How do you hold on to the edge of a β-strand? Its backbone offers hydrogen bonds, but water offers those too, so a binder must also fit the surrounding side chains. On this target, a nitrite reductase/ring-hydroxylating ferredoxin subunit from Thermonema, those mix oily isoleucines and a proline with charged arginines.

Target sequence: MDSKLQWIALPIEKSQLNEQLPPGKLCRIRINNFFLCLAHTTQGNVYAIEDSCPHRGAPLHQGRLNDYEEIICPLHDYRFDLRTGRAAQHYFGCSDALVFPLRWQAGQLYVGLPEKLLDK

Starting design, a 67-residue minibinder: MEKIKADEKIIKILKKFGLTDVFKKENNVIIRDDKKSKLSPSEIDELFKEVKKEAGEKVKIVYIEFN

Computed backbone of the complex, before any changes:
């Protein structure tokens, strides 16, 4: 999932980020039938990752963040690097998670999603 | 920043579901639900269906739920 990104405006403004999604917090965003998790880390970075945990589909937005830029799945505490989606260790039956690029444009947050995800 | 006011028919649809925070941007309908426990998944699915019926099946609907 890589080359044909569609950039979608999210209802988060840079001037309101800390109020809407404080550091250390997660939220879920639904775009048509696709669900992603938006994470604001304790280091001040914002990331987008698929909301369905690669192992068993647990909702990642209900998990938690550590201080090392990882999201922790609420079901089995599997950890994923928010920058790359890489699983922190070799979990049996578990792939890396899909992550999506973010950018700020005119004070508005955008996420880049593969076009095929948005056509469903 | 550059938000276009949603069509009045779209606004009326959202009011049926108790939602008022809606706008259009780049042919997308953006909905902000800061009352995360009010709508069931099936009610959100029906909302999306009604919005697509009014705005077109190719419109993208962005819905944010804060924890």
């Amino acid at each position: 999932m890589d080359s044909k990104l569609q950039w979608i405006a999210l209802p988060i403004e840079k001037s309101q980020l800390n109020e809407q999604l404080p550091p250390g917090k997660l939220c879920r965003i639904r775009i048509n039938n696709f669900f992603l998790c938006l994470a604001h880390t304790t280091q001040g970075n914002v990331y987008a990752i698929e909301d369905s945990c690669p192992h068993r589909g647990a909702p990642l937005h209900q998990g938690r963040l550590n201080d090392y830029e990882e999201i922790i799945c609420p079901l089995h505490d599997y950890r994923f690097d928010l920058r790359t989606g890489r699983a922190a260790q070799h979990y049996f039956g578990c792939s890396d998670a899909l992550v999506f690029p973010l950018r700020w444009q005119a004070g508005q947050l955008y996420v880049g999603l593969p076009e095929k995800l948005l056509d469903k | 920043m550059e938000k276009i006011k949603a069509d009045e028919k779209i606004i009326k649809i959202l009011k049926k579901f108790g939602l008022t925070d809606v706008f259009k941007k780049e042919n997308n309908v953006i909905i902000r639900d800061d009352k995360k426990s009010k709508l069931s998944p099936s009610e959100i699915d029906e909302l999306f269906k009604e919005v697509k019926k009014e705005a077109g099946e190719k419109v993208k609907i962005v819905y944010i739920e804060f924890n």

The binder's third strand pairs with the target's backbone at R28, R30 and N32, while its first two strands lie against target A9 and P11. Each round changes the template, meaning the best design so far. All structures and effects on binding here come from computation, not experiment.

Round 1. What does I30L do on the binder's second strand, where the isoleucine rests on target P11?

Result: The design is expected to be a much stronger binder and becomes the template. L30 touches target A9, L10 and P11, while binder V62 gains target L10 and binder F66 gains target L21. Leucine branches farther from the backbone, which may let this template settle more closely.

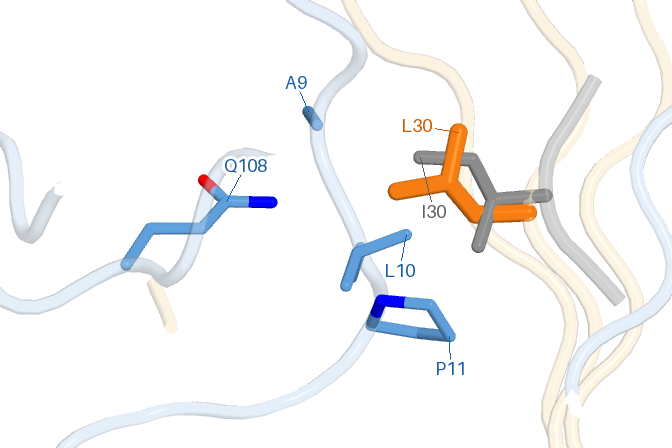
I30L beside target A9, L10 and P11, with the old side chain gray, the new one orange and target residues blue. The close-ups each come from a single predicted structure, whose polar contacts are dashed; the description keeps to bonds found in a majority of the models.

Round 2. How do E26S, Y63F and F66L fare? Binder E26 hydrogen-bonds to target Y110, Y63 pairs with target R30, and F66, just past the third strand, covers target Q20, L21 and C27.

Result: A weaker binder is expected, so the template stays. Strand pairing survives, but S26 lets go of the target and L66 misses target L21. Either loss could contribute.

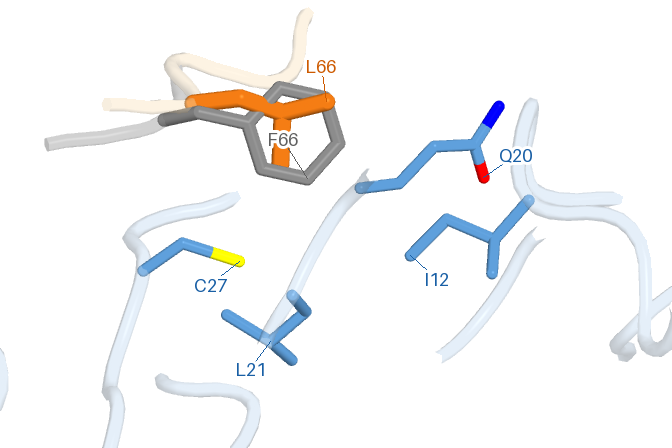
F66L with target I12, Q20, L21 and C27.

Round 3. What about R32Y, V59L and Y63W? Binder R32 lies against target P11 and hydrogen-bonds to its backbone, V59 grazes target N32, and Y63 pairs with target R30.

Result: This variant is expected to be a much weaker binder. The new residues keep those contacts, although binder M1 loses target Q108 and binder F66 loses target L21. The contacts hardly explain so large a drop.

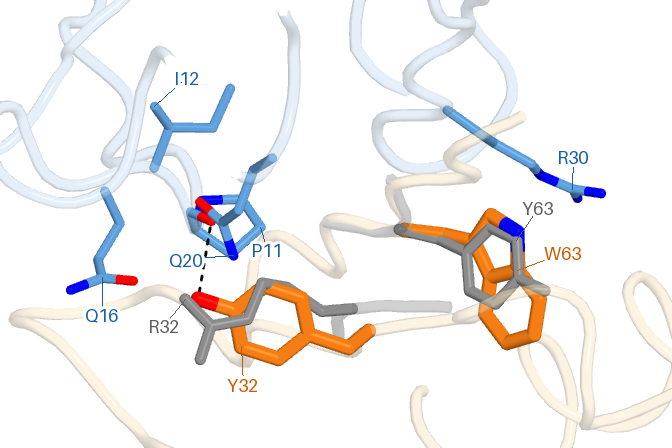
R32Y and Y63W with target P11, Q20 and R30.

Round 4. What follows from L30V, R32H and I44W? Binder L30 spans target A9 to P11, R32 bonds to target P11, and I44, in the second helix, brushes target R30.

Result: Expect a much weaker binder. W44 leans on target R30, but that arginine loses its salt bridge to binder D45. V30 reaches only target P11, and H32 loses the backbone bond. The shorter side chains may simply lack reach.

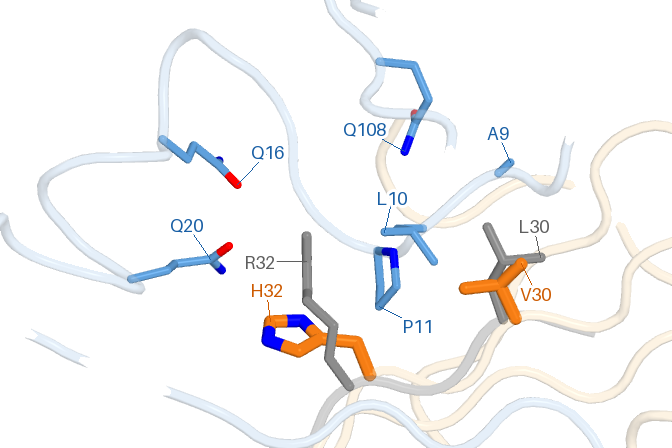
L30V and R32H with target A9, L10, P11 and Q20.

Round 5. How does F66W alone suit the patch of target Q20, L21 and C27 that the phenylalanine covers?

Result: It is expected to give a weaker binder. W66 keeps the patch and adds target I12, but binder R32 loses its bond to target P11. The larger ring may disturb its surroundings at a cost that the added contact cannot repay.

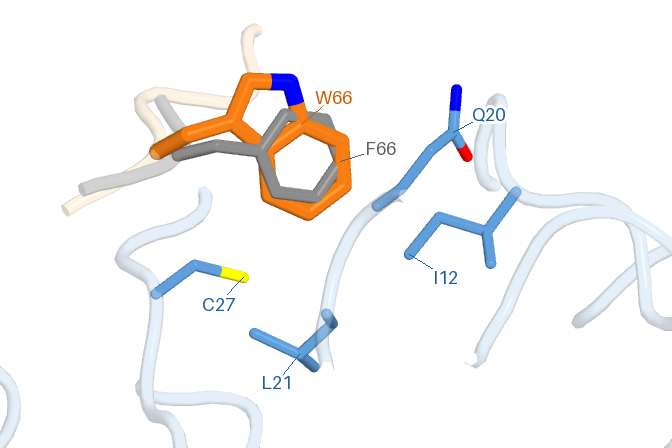
F66W with target I12, Q20, L21 and C27.

Round 6. What happens with E2P, E26D and I64V? Binder E2 has no lasting target contact, E26 bonds to target Y110, and I64, on the third strand, sits among target P11, I12, C27 and I29.

Result: A stronger binder is expected, and all three changes enter the template. P2 stays off the target, D26 only skims target A9 and Y110, and V64 gives up target C27. These lighter contacts do not explain the gain.

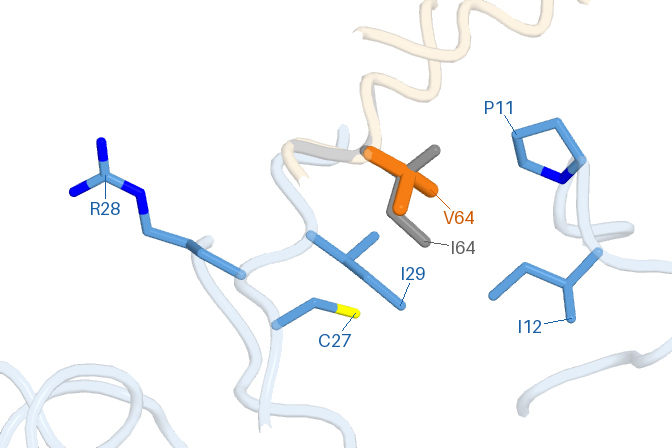
I64V with target P11, I12, C27 and I29.

Round 7. Where do D26E, I31E and N67D lead? Binder D26 skims target A9 and Y110, binder I31 grazes target P11, and N67 hydrogen-bonds to the backbone of target L26.

Result: The design is expected to be a much weaker binder, and it cannot be placed reliably on the target. Swapping a hydrophobic strand residue for a charge at binder position 31 might upset the fold, though no change is isolated.

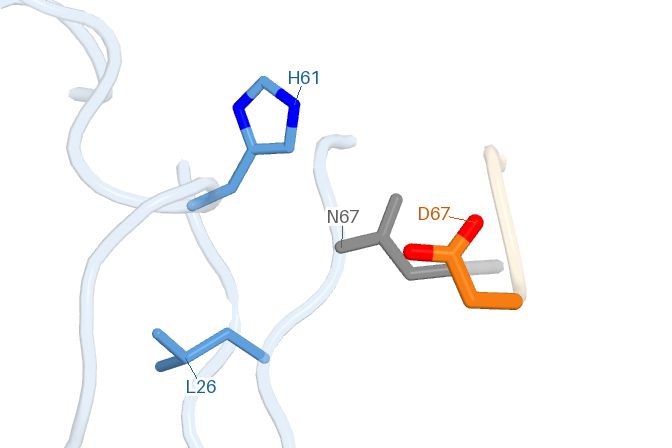
N67D with target L26 and H61.

Round 8. What does V64A do on its own, given that the valine touches target P11, I12 and I29?

Result: Predicted binding is about the same, and the template keeps valine. A64 touches only target P11, and binder N67 loses its backbone bond. Meanwhile binder F23 meets target P11 and D26 bonds to target Y110, which may compensate.

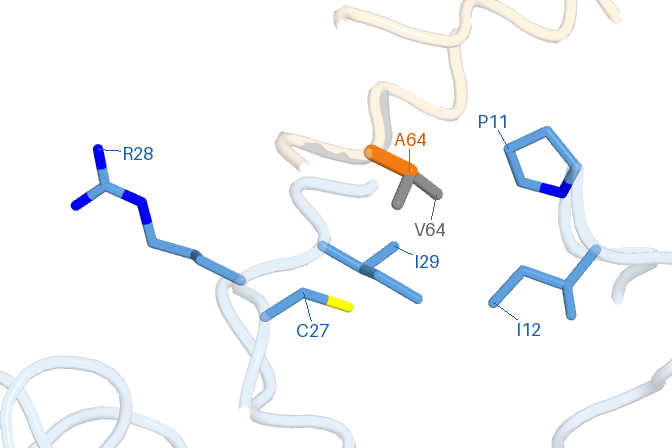
V64A with target P11, I12 and I29.

Round 9. How do F48S, E65Q and F66L combine? Binder F48 reaches from the second helix to target R30 and N32. E65 makes backbone and salt-bridge contacts with target R28, and F66 covers target Q20, L21 and C27.

Result: Together they are expected to make a weaker binder. S48 leaves the interface, Q65 keeps only the backbone bond, and L66 misses target L21. A small polar serine cannot cover an arginine's long stem as a ring can, making F48S a plausible cause.

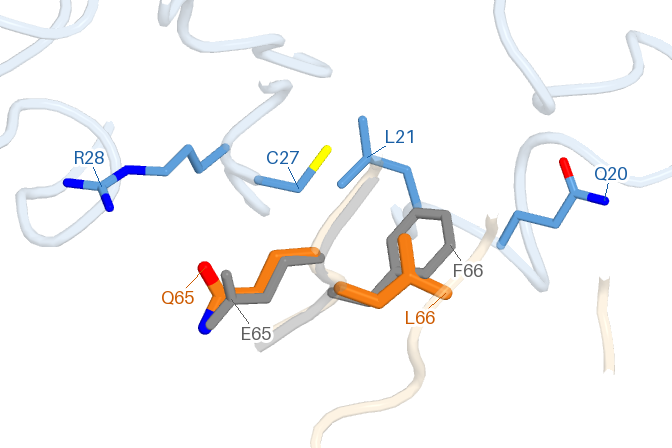
F66L and E65Q with target Q20, L21, C27 and R28.

Round 10. What of V62I, Y63H and E65H, all on the third strand? Binder V62 touches target L10 and I31, Y63 pairs with target R30, and E65 holds target R28 by backbone and charge.

Result: Expected binding is essentially unchanged, so the template stands. I62 touches target I8, P11 and I31, and both histidines keep the strand pairing. The salt bridge goes, as does binder R32's bond to target P11, while binder M1 gains a bond to target E13. Positions 63 and 65 seem to work mainly through their backbones.

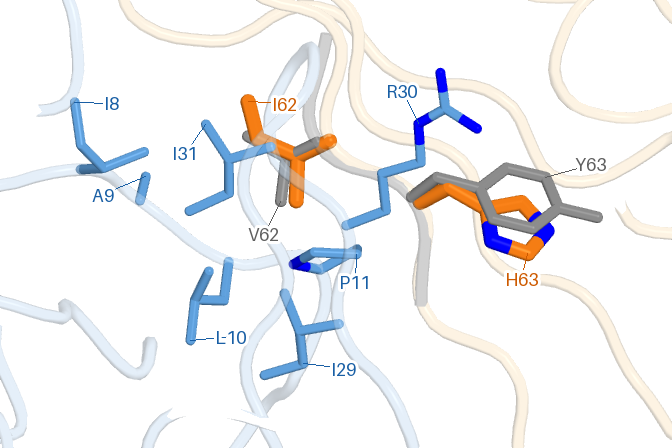
V62I and Y63H with target I8, P11, R30 and I31.

Round 11. What comes of E57K, V59A, Y63L and E65Q? Binder E57 is off the interface, V59 grazes target N32, Y63 pairs with target R30, and E65 pairs and forms a salt bridge with target R28.

Result: This design is expected to be a stronger binder and becomes the template. K57 and A59 add no contacts, and the pairing holds without the salt bridge. Binder K60 gains a hydrogen bond to target Q6, while binder L30 and V62 lose target L10. No single change can be credited, but a negative charge at 65 looks dispensable.

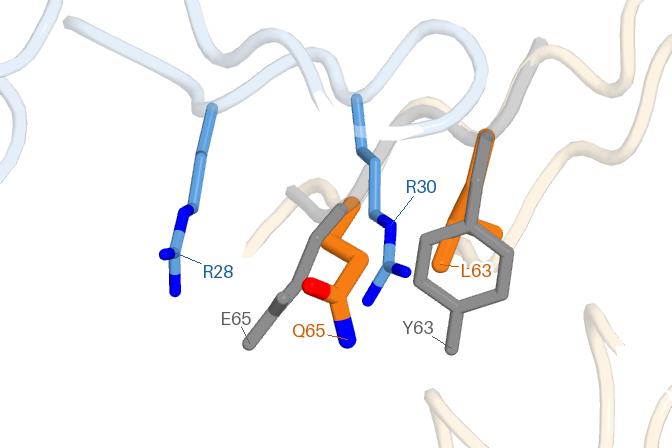
Y63L and E65Q with target R28 and R30.

Round 12. How does the template take K60R, F66P and N67V? Binder K60 bonds to target Q6 and lies along target I8, N32 and L118. F66 covers target I12, Q20, L21 and C27, and N67 brushes target L26.

Result: A weaker binder is the prediction. R60 adds target I31 but drops the hydrogen bond, and V67 meets target L26 and H61. P66 makes no lasting contact, and vacating that patch may outweigh the additions.

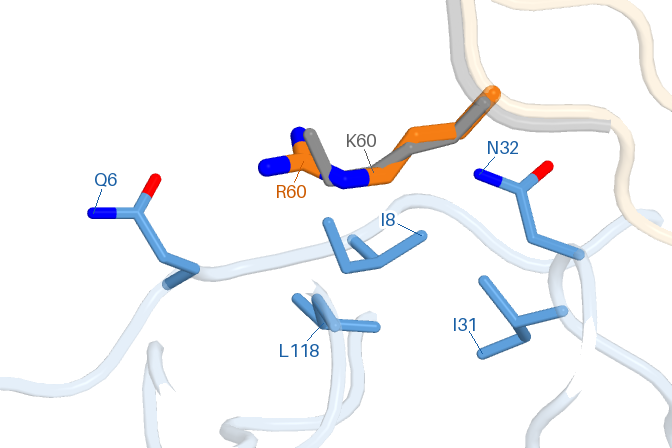
K60R with target Q6, I8, I31, N32 and L118.

Round 13. What do L30M, I61H and V64I bring? Binder L30 touches target A9 and P11, I61 uses its backbone to bond with target N32, and V64 touches target P11, I12 and I29.

Result: The variant is expected to be a much weaker binder. M30 adds target L10 and H61 contacts target N32 and L118, but the binder shifts. Its V62 now pairs with target N32, and its I64 with target R30. The strand has slipped by one residue, which probably presents its side chains less favorably.

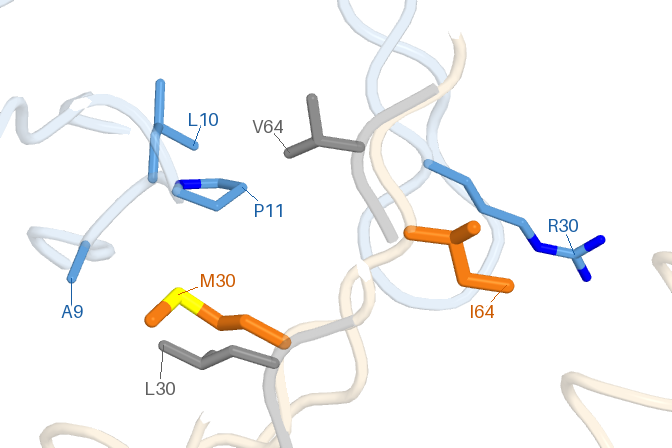
V64I and L30M with target A9, L10, P11 and R30, the old binder overlaid on the new pose.

Round 14. What is the effect of F23L, K25W and I61E? On the binder's first strand, F23 grazes target P11 and K25 rests on target A9, while I61 pairs with target N32.

Result: A much weaker binder is expected, with no dependable bound arrangement. A charge at 61 may destabilize the pairing strand, although the first-strand changes could also be responsible.

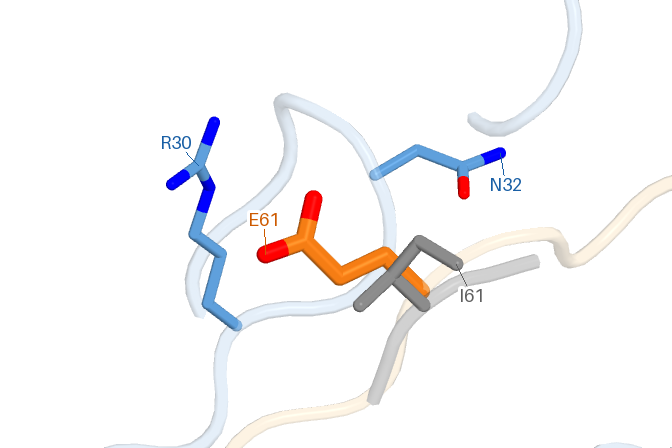
I61E with target R30 and N32.

Round 15. How do I31V, R32E and D34I play out? Binder I31 brushes target P11, R32 bonds to that proline's backbone, and D34 hydrogen-bonds to target Q20.

Result: They are expected to yield a much weaker binder. V31 stays marginal, I34 loses contact, and E32 bonds to target Q20 instead of P11. Glutamate cannot donate a hydrogen bond to a backbone carbonyl as arginine can, which may be part of the cost.

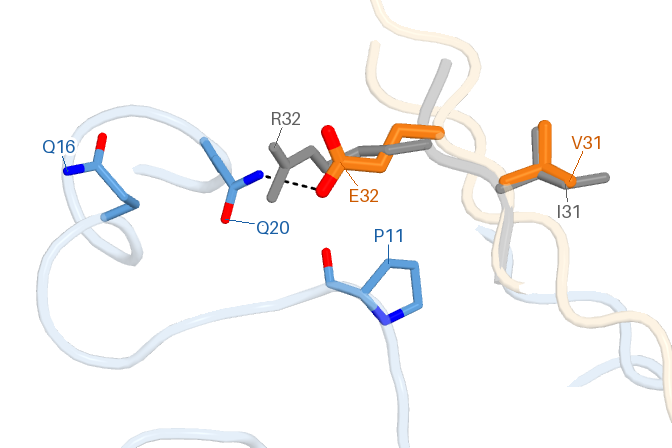
R32E and I31V with target P11, Q16 and Q20.

Round 16. What about F48A, A59L, I61T and V62A? Binder F48 covers target R30 and N32, A59 grazes target N32, I61 pairs with it, and V62 touches target I31.

Result: The prediction is a much weaker binder, whose position on the target is uncertain. Removing hydrophobic bulk at 48, 61 and 62 together may leave the pairing strand poorly supported.

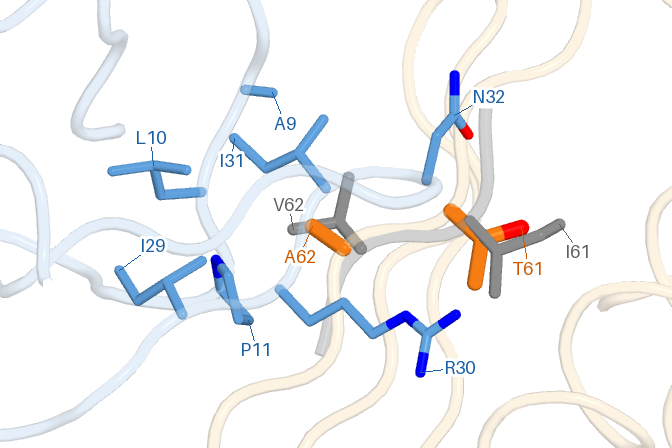
V62A and I61T with target L10, R30, I31 and N32.

Round 17. Where do K35G, V64A and F66L take the design? Binder K35 sits in a loop without steady target contact, V64 touches target P11, I12 and I29, and F66 covers target I12, Q20, L21 and C27.

Result: It is expected to be a stronger binder, and all three changes carry forward. A64 keeps only target P11, and L66 keeps target Q20 and C27. Binder F23, D26 and L30 gain target P11, Y110 and L10 respectively, while binder I44 loses target R30 and K60 its bond to target Q6. Smaller side chains may let the sheet settle differently. Since V64A alone is neutral and F66L appears in two earlier losses, the benefit may lie in the glycine or the combination.

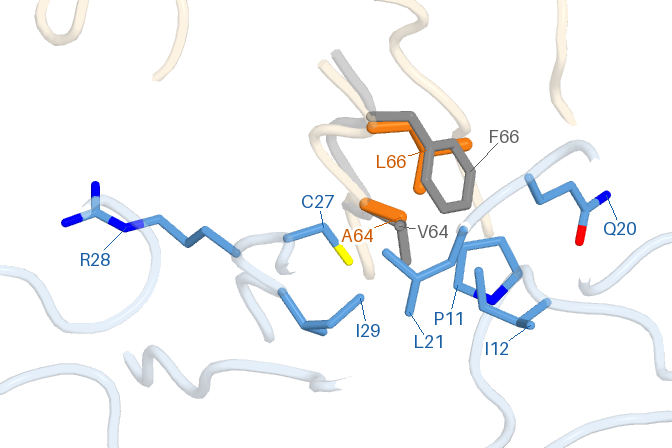
F66L and V64A with target P11, I12, Q20, L21 and C27.

Round 18. What happens with F23M, F48Y and K60H? Binder F23 rests on target P11, F48 on target R30 and N32, and K60 on target I8, I31, N32 and L118.

Result: Expect a weaker binder. Y48 keeps its contacts, but M23 leaves target P11, and H60 loses target I8 and I31 while bonding to target N32. Lysine's long hydrocarbon stem may suit those isoleucines better than a short polar ring.

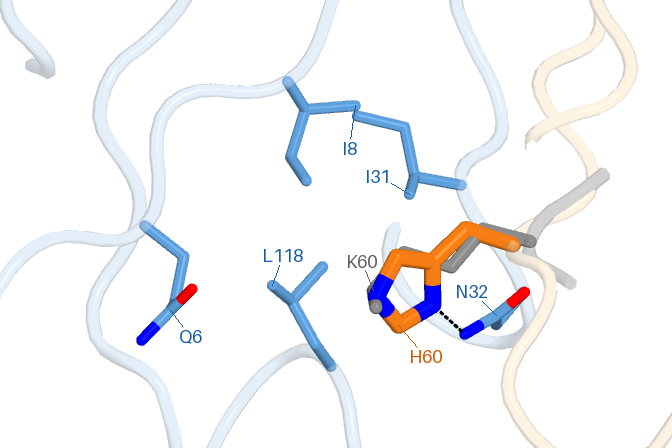
K60H with target I8, I31, N32 and L118.

Round 19. How do D26N, L30I and F48M compare with the template? Binder D26 bonds to target Y110, L30 spans target A9 to P11, and F48 covers target R30 and N32.

Result: Predicted binding is about level, and the template stays. N26 only brushes target Y110, while I30 and M48 keep their predecessors' contacts. Binder R32 loses its bonds to target P11 and E13, perhaps offset by gains such as binder A64 meeting target I29. Isoleucine now spans the same stretch as leucine, so leucine's early advantage appears to depend on context.

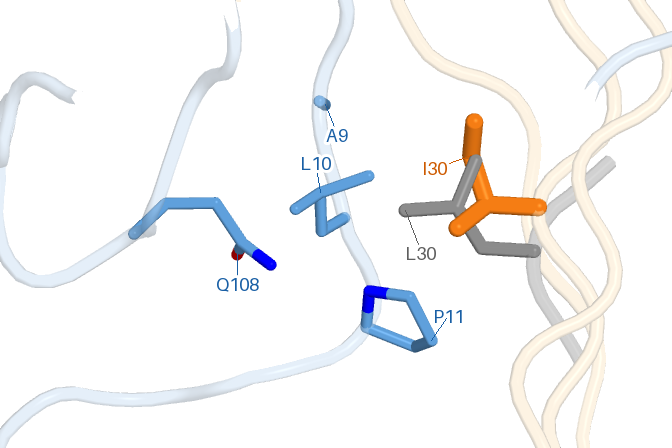
L30I with target A9, L10 and P11.

The best design overall comes from round 17: MPKIKADEKIIKILKKFGLTDVFKKDNNVLIRDDGKSKLSPSEIDELFKEVKKEAGKKAKIVLAQLN

It carries E2P, E26D, I30L, K35G, E57K, V59A, Y63L, I64A, E65Q and F66L. Its interface is modelled with confidence, and it is expected to be a much stronger binder than the start.

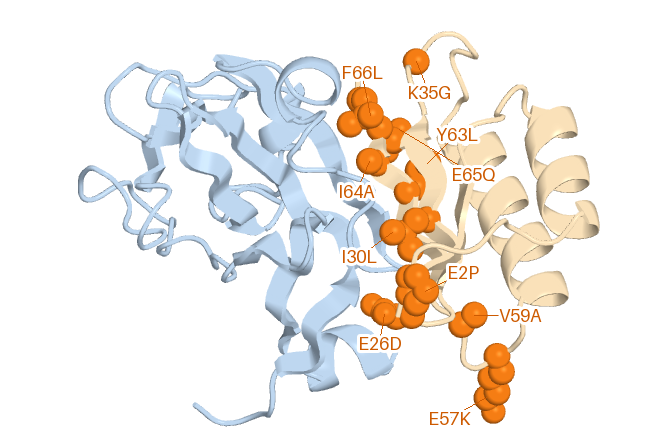
The final complex, with the target pale blue, the binder pale orange and side chains that differ from the start as orange spheres.

The predictions favor a binder strand whose positions 61, 63 and 65 pair in register with target N32, R30 and R28. Side chains at 63 and 65 can vary, with leucine and glutamine serving well. Isoleucine is the safe choice at binder 61, as is arginine at binder 32, facing target P11 and E13. Every design replacing either fares much worse, though always with other changes present.

Around that strand, the predictions favor moderate hydrophobic side chains. The best supported is binder L30 against target A9 to P11. Valine or isoleucine fits at 62, alanine or valine at 64, and phenylalanine or methionine at 48, over target R30. Lysine suits 60, and 66 takes phenylalanine or, alongside G35 and A64, leucine. The predictions argue against tryptophan at 66 and, less directly, against proline there, very small residues at 48, and negative charges at binder 31, 32 or 61.